The target was a domain of inosine monophosphate dehydrogenase from Gammaproteobacteria. The site spanned several strands, their neighbouring loops and one side of a helix, mixing hydrophobic side chains with charged ones and exposed backbone.

Target sequence: MRSLKIADHLVTNPITISFNATIGEAARTIIKNKVSGVIVIDEENIVRGMLSELDCLKSMLAEVYNEGEVGKAPVTAEMTSPVTSNGPDEDIISVAQNMLDQKQRRRPVIIEEGHLLGQITCRQLLSAIMAFGSK

The starting design was a 92-residue minibinder: SKLEKAFRKFLKKFKRELKKHMAERRGLGDTSTYITEADKAFLRAMLKEFGAILKEEAEAQGATPDIVQEADQLHLQMWQQAYVLVYEAKNQ

It met the target mainly through its third helix, with further contacts from helix 2 and a loop. All structures here were predicted, and the binding outcomes were computed from them, not measured. Each step made one or two swaps in the best design so far, called the template, and was judged against it.

Step 1 was p.Trp79Lys, in helix 3. The tryptophan lay against target Glu44 and Asn45 and hydrogen-bonded to the Glu44 backbone. The swap was predicted to strengthen binding, and the variant became the template. Lys79 bonded to the backbone of target Asp42 and Glu43 and rested against Glu43 and Asn45. A flexible, positive side chain probably suited this acidic loop better than a rigid ring did.

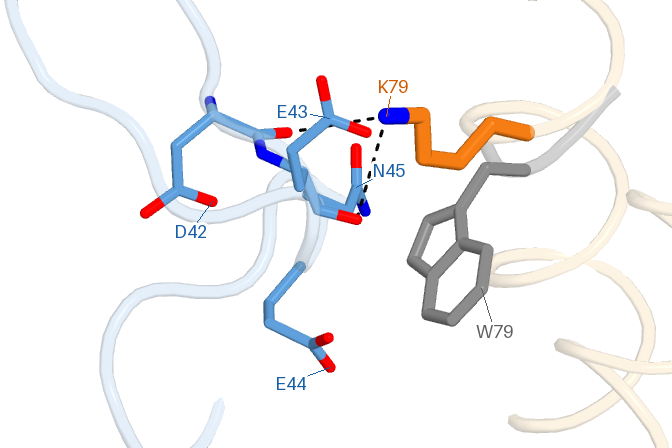
The p.Trp79Lys swap, with the old side chain in gray, the new one in orange, and target Asp42, Glu43, Glu44 and Asn45 in blue. Throughout, dashed lines are the polar contacts of just the one model drawn; some don't hold up in repeat predictions, and the text doesn't count them.

Step 2 paired p.Gln69Leu with p.Asp72Lys, earlier in helix 3. Gln69 touched target Glu25 and hydrogen-bonded to its backbone and to target Arg28, while Asp72 had no steady partner. Predicted binding strengthened, and both swaps entered the template. Leu69 lay against Glu25 and Arg28, and Lys72 formed a salt bridge with Glu25. Covering the nonpolar stems of charged residues and supplying a complementary charge could each have helped, but their effects were not separated.

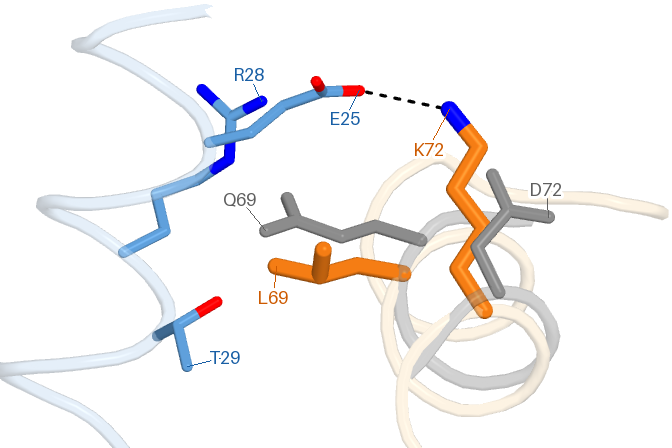
The p.Gln69Leu and p.Asp72Lys swaps beside target Glu25, Arg28 and Thr29.

Step 3, p.Pro65Glu, replaced a helix 3 proline that made no consistent contact with the target. Binding was predicted to stay about the same, so the template stood. Glu65 formed a salt bridge with target Arg28, and binder Gln73 gained a hydrogen bond to target Thr29. An exposed ion pair competes with water, which may be why it added so little.

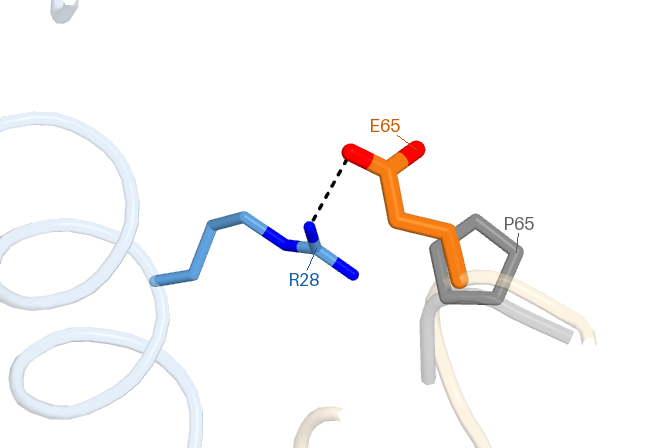
The p.Pro65Glu swap with target Arg28.

Step 4 combined p.Leu69Thr and p.Gln81Ser in helix 3. Leu69 rested on target Glu25 and Arg28, whereas Gln81 only grazed target Asn13. The pair was predicted to weaken binding and was dropped. Thr69 reached only Arg28, Ser81 had no steady contact, and binder Gln80 traded its bond to the backbone of target Thr12 for one to Pro14. Either shortened side chain could have been responsible.

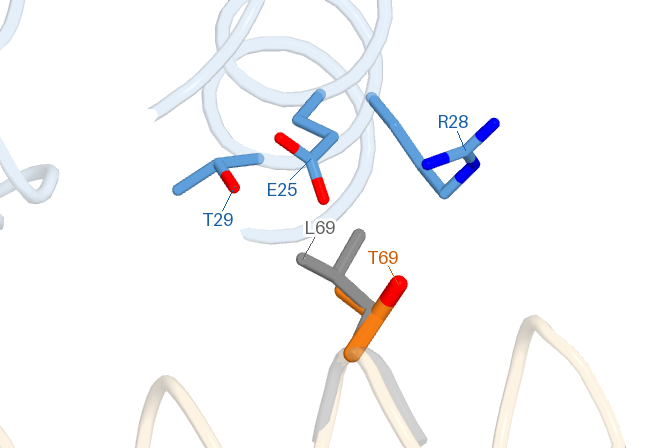
The p.Leu69Thr swap near target Glu25, Arg28 and Thr29.

In step 5, p.Gln73Asp changed a helix 3 glutamine that hydrogen-bonded to the backbone of target Thr16 and touched target Thr29. Weaker binding was predicted, and the glutamine stayed. Asp73 bonded to Thr29 but not to Thr16. Aspartate is shorter and lacks the amide's hydrogen-bond donor, so it probably could not reproduce the backbone contact.

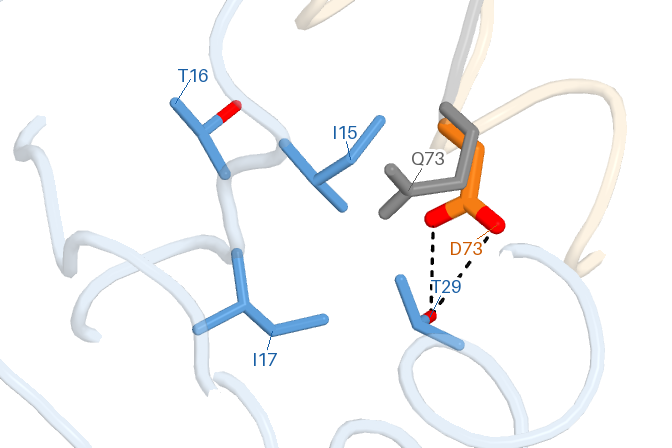
The p.Gln73Asp swap with target Ile15, Thr16, Ile17 and Thr29.

Step 6 moved to a binder loop with p.Tyr34Lys, where the tyrosine leaned on target Glu112. Predicted binding hardly changed, and the swap was not kept. Lys34 leaned on the same residue without forming a salt bridge, and binder Ile35 regained a backbone hydrogen bond to Glu112 that had been lost in step 2. Either side chain seemed adequate here.

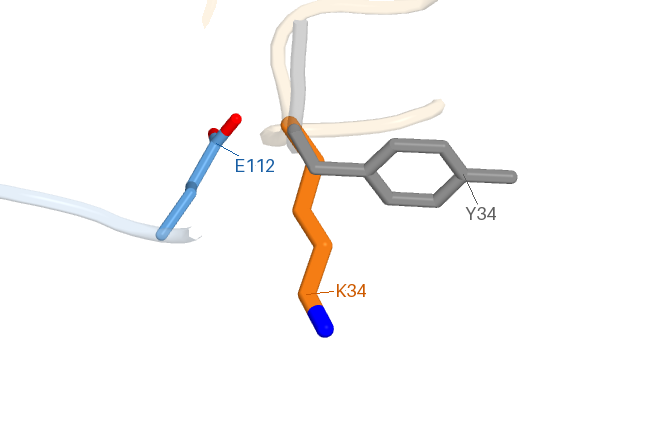
The p.Tyr34Lys swap beside target Glu112.

Step 7 was p.Lys40Arg, at a helix 2 lysine that formed a salt bridge with target Glu113. The swap was predicted to weaken binding, leaving the template as it was. Arg40 lost the bridge and only brushed target Glu112 and His115. The charge was unchanged, so the shape and reach of the side chain probably mattered too.

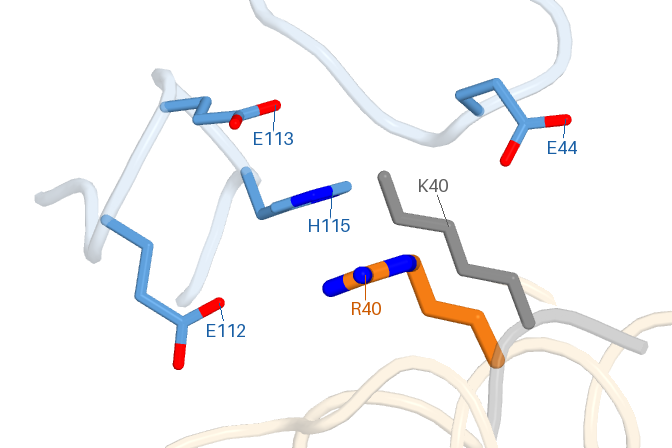
The p.Lys40Arg swap among target Glu44, Glu112, Glu113 and His115.

Step 8, p.Tyr87Ser, altered the far end of helix 3, where the tyrosine sat against target Ile111. Predicted binding weakened sharply, and Tyr87 was retained. The variant could not be placed reliably on the target, so its contacts were unknown. A small, polar serine presumably could not cover the hydrophobic surface that had lain under the ring.

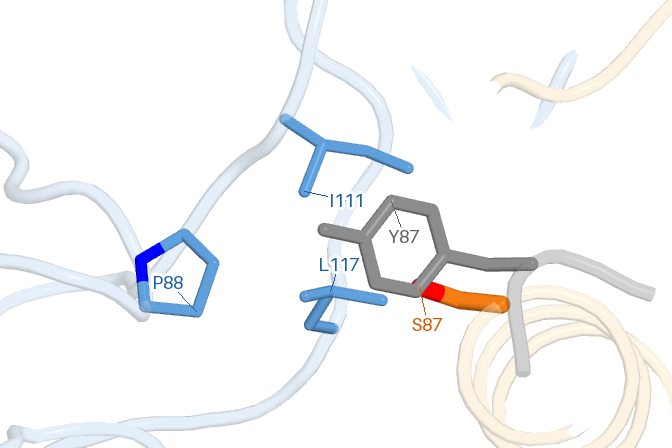
The p.Tyr87Ser swap with target Pro88, Ile111 and Leu117.

Step 9 made p.Val84Ile in helix 3, where the valine touched target Leu117. This was predicted to weaken binding and was set aside. Ile84 still touched Leu117, but binder Gln80 lost its hydrogen bonds to the backbone of target Thr12 and Leu117. The extra bulk may have nudged the helix enough to disturb that neighbour.

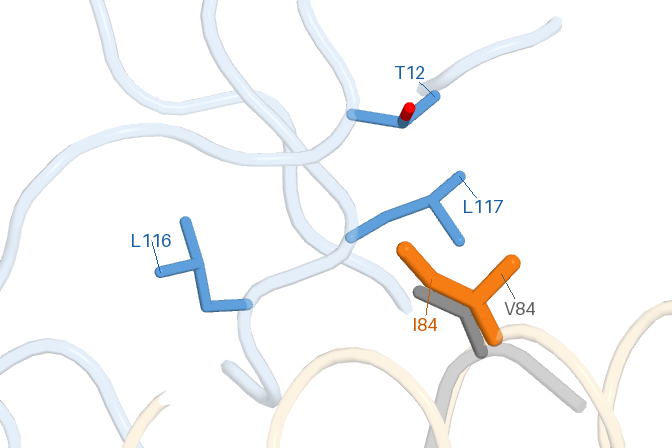
The p.Val84Ile swap near target Thr12, Leu116 and Leu117.

Step 10, p.Gln73Leu, returned to the glutamine that bonded to the backbone of target Thr16 and touched Thr29. Much weaker binding was predicted, and the template was unchanged. Leu73 kept the Thr29 contact, but its side chain could not hydrogen-bond. Binder Lys79 and Tyr83 also lost their bonds to the backbone of target Asp42 and Glu44, respectively, suggesting that Gln73 helped to seat the helix.

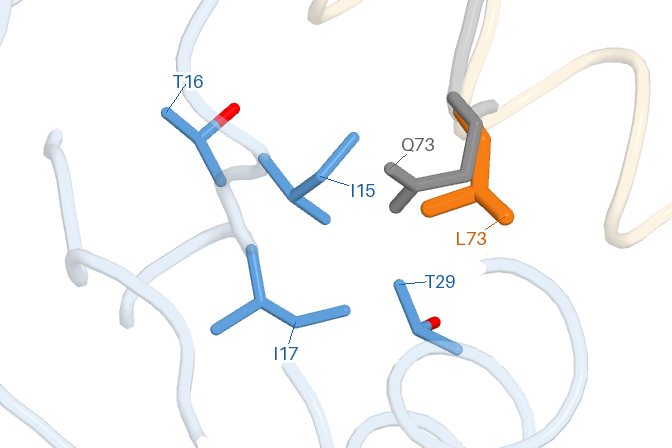
The p.Gln73Leu swap with target Ile15, Thr16, Ile17 and Thr29.

Step 11 joined p.Gln80Asn and p.Val84Met in helix 3. Gln80 bridged the backbones of target Thr12 and Leu117 with hydrogen bonds while lying on Leu116, and Val84 touched Leu117. Together the swaps were predicted to weaken binding greatly, and neither was kept. Asn80 touched Leu116 and bonded to its backbone instead, while Met84 contacted Thr12 and Leu117. The shorter amide probably could not span the gap, although the larger methionine may also have contributed.

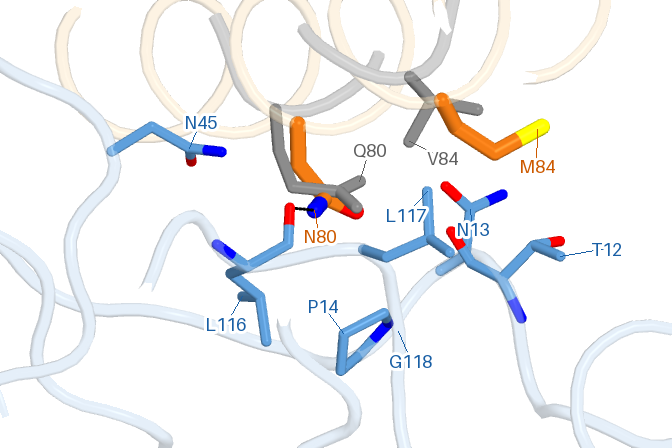
The p.Gln80Asn and p.Val84Met swaps with target residues including Thr12, Leu116 and Leu117.

Step 12 coupled p.Gln80Tyr with p.Tyr87Gly, changing both the glutamine that linked target Thr12 and Leu117 and the ring on target Ile111. Binding was predicted to be far weaker, so the template stood. No dependable arrangement of the complex emerged. Crowding at binder position 80, loss of the ring at 87 and glycine's tendency to destabilize helices were all plausible causes.

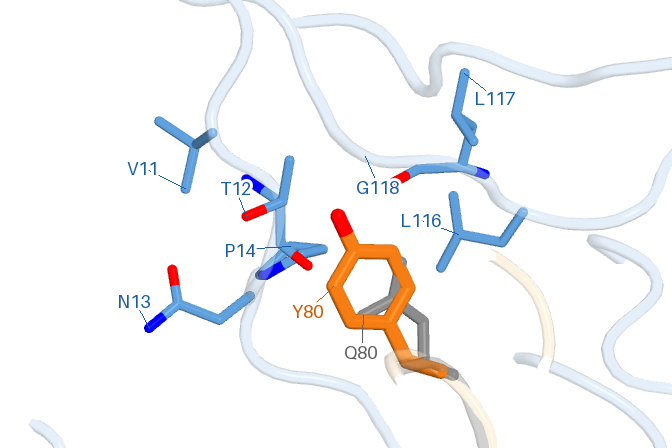
The p.Gln80Tyr swap, with the variant overlaid on the template's pose, near target Thr12, Leu116 and Leu117.

Step 13 was p.Tyr83Thr. This helix 3 tyrosine nestled against target Glu44, Asn45 and His115 and hydrogen-bonded to the Glu44 backbone. The swap was predicted to weaken binding severely and was discarded. Thr83 made only glancing contact with target Asn45 and Leu116, and was probably too short to replace either the ring's packing or its hydrogen bond.

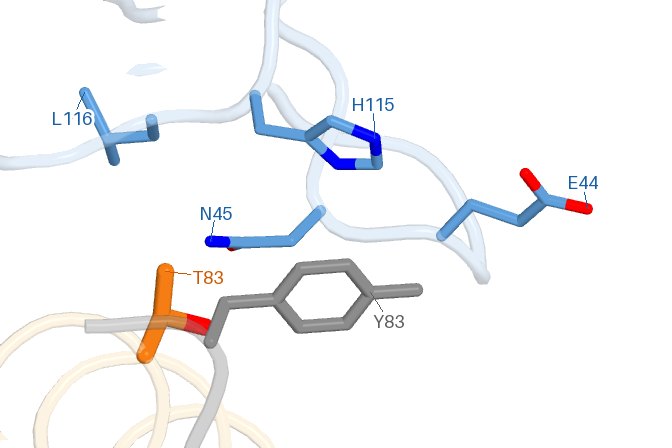
The p.Tyr83Thr swap among target Glu44, Asn45, His115 and Leu116.

Step 14, p.Leu43Ile, changed a helix 2 residue that had no steady contact with the target. It was predicted to strengthen binding greatly, and this variant became the template. Ile43 had no steady target contact either. Elsewhere, binder Gln81 gained a hydrogen bond to the backbone of target Thr12, binder Leu76 reached target Thr16, and binder Gln73 left target Thr29. Altered packing within the binder may have adjusted helix 3, but the contacts did not clearly explain so large a gain.

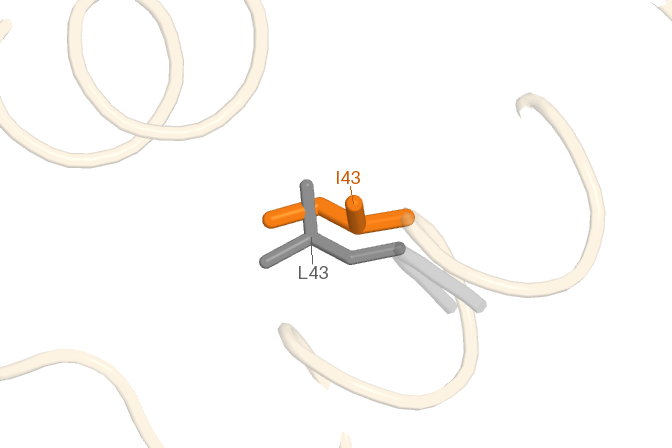
The p.Leu43Ile swap, with no target residue close enough to draw.

Step 15 combined p.Gln80Asn and p.Val84Arg. Gln80 still bonded to the backbones of target Thr12 and Leu117, and Val84 still touched Leu117. Predicted binding weakened, and both swaps were dropped. Asn80 again bonded to the backbone of target Leu116, while Arg84 lay against Thr12 and Leu117. Losing the glutamine's bridge was a likely cost, though asparagine was never tested alone.

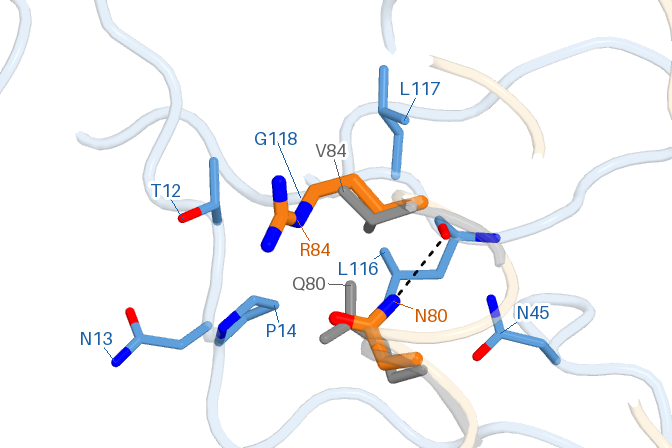
The p.Gln80Asn and p.Val84Arg swaps with target residues including Thr12, Leu116 and Leu117.

Step 16 brought together p.Leu69Val and p.Lys79Asn. Leu69 covered target Glu25 and Arg28, while Lys79 bonded to the backbone of target Asp42 and Glu43. The combination was predicted to weaken binding and was not carried forward. Val69 scarcely reached Glu25, Asn79 kept only the Glu43 bond, and binder Lys72 lost its salt bridge. Shorter reach at either position, or less positive charge beside the acidic loop, could have accounted for this.

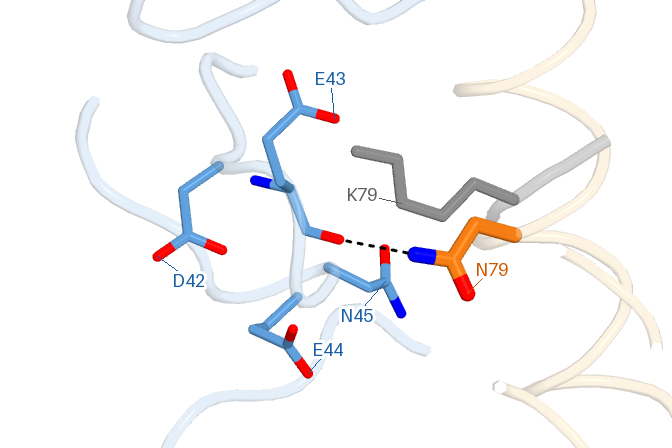
The p.Lys79Asn swap beside target Asp42, Glu43, Glu44 and Asn45.

Step 17 applied p.Gln73Leu to the template carrying Ile43, in which the glutamine bonded to the backbone of target Thr16. Once more, predicted binding weakened greatly, and Gln73 remained. Leu73 rested on target Thr29, and this time no other contacts changed, which pointed more directly to the missing Thr16 bond as the cause.

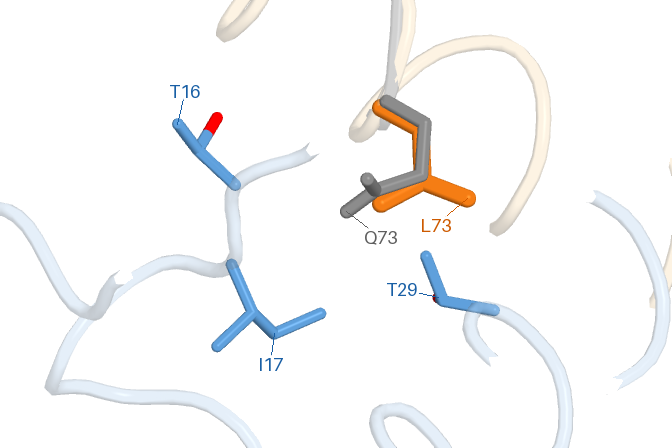
The p.Gln73Leu swap near target Thr16, Ile17 and Thr29.

Step 18 paired p.Lys72His with p.Gln81Tyr. Lys72 formed the salt bridge with target Glu25, and Gln81 bonded to the backbone of target Thr12. The prediction was for much weaker binding, and the template was kept. The variant's placement was too uncertain for contacts to be read. Histidine, being mostly neutral, may have lost the ion pair, and tyrosine may have fitted poorly beside Thr12, but neither swap was isolated.

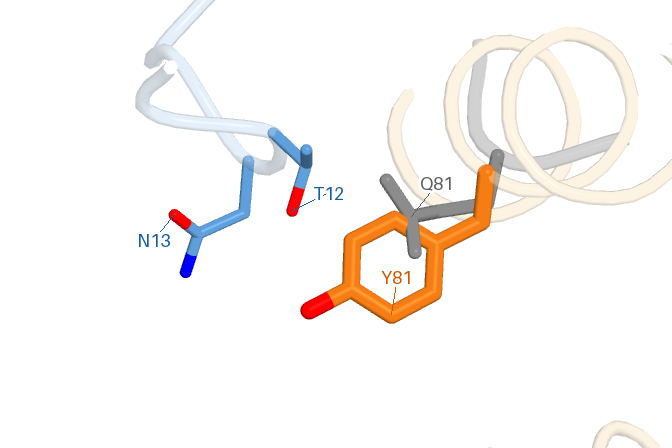
The p.Gln81Tyr swap with target Thr12 and Asn13.

The best design overall came from step 14 and carried p.Leu43Ile, p.Gln69Leu, p.Asp72Lys and p.Trp79Lys. It was predicted to bind far more strongly than the start, and its interface was modelled with confidence.

Final sequence: SKLEKAFRKFLKKFKRELKKHMAERRGLGDTSTYITEADKAFIRAMLKEFGAILKEEAEAQGATPDIVLEAKQLHLQMKQQAYVLVYEAKNQ

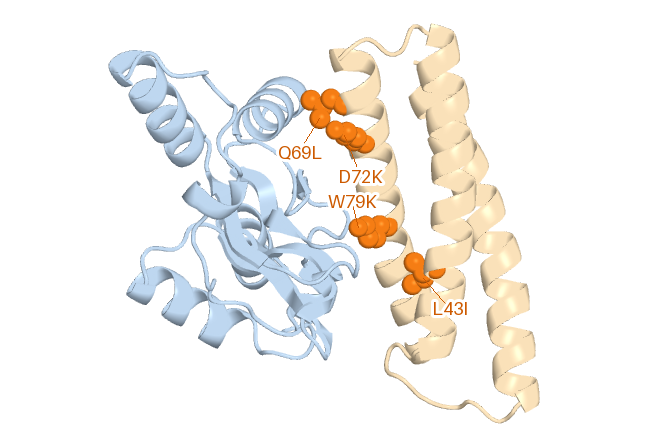
The whole final complex, with the target in pale blue, the binder in pale orange, and side chains that differ from the start as orange spheres.

For this target, the predictions favored a helix that combined hydrogen bonds to exposed backbone with close packing. Binder Gln73 bonded to target Thr16, Gln80 to target Thr12 and Leu117, and Gln81 to Thr12, with the clearest evidence for a long amide at position 73. Large aromatic side chains were favored at binder positions 83, against target Glu44, Asn45 and His115, and 87, over target Ile111 and Leu117. Binder Leu76 sat on target Thr16, Ile17, Ser18 and Ile41, although it was never varied.

Around this core, the predictions favored binder lysines at 40, 72 and 79 facing acidic target residues, leucine at 69, a compact valine at 84 and isoleucine at 43, away from the interface. The evidence for 69 and 72 came only from paired swaps, and new charges at 34 and 65 brought no clear benefit. The predictions argued against shrinking Tyr83 or Tyr87, enlarging Val84, putting arginine at 40, or replacing the glutamines that reached the target's backbone.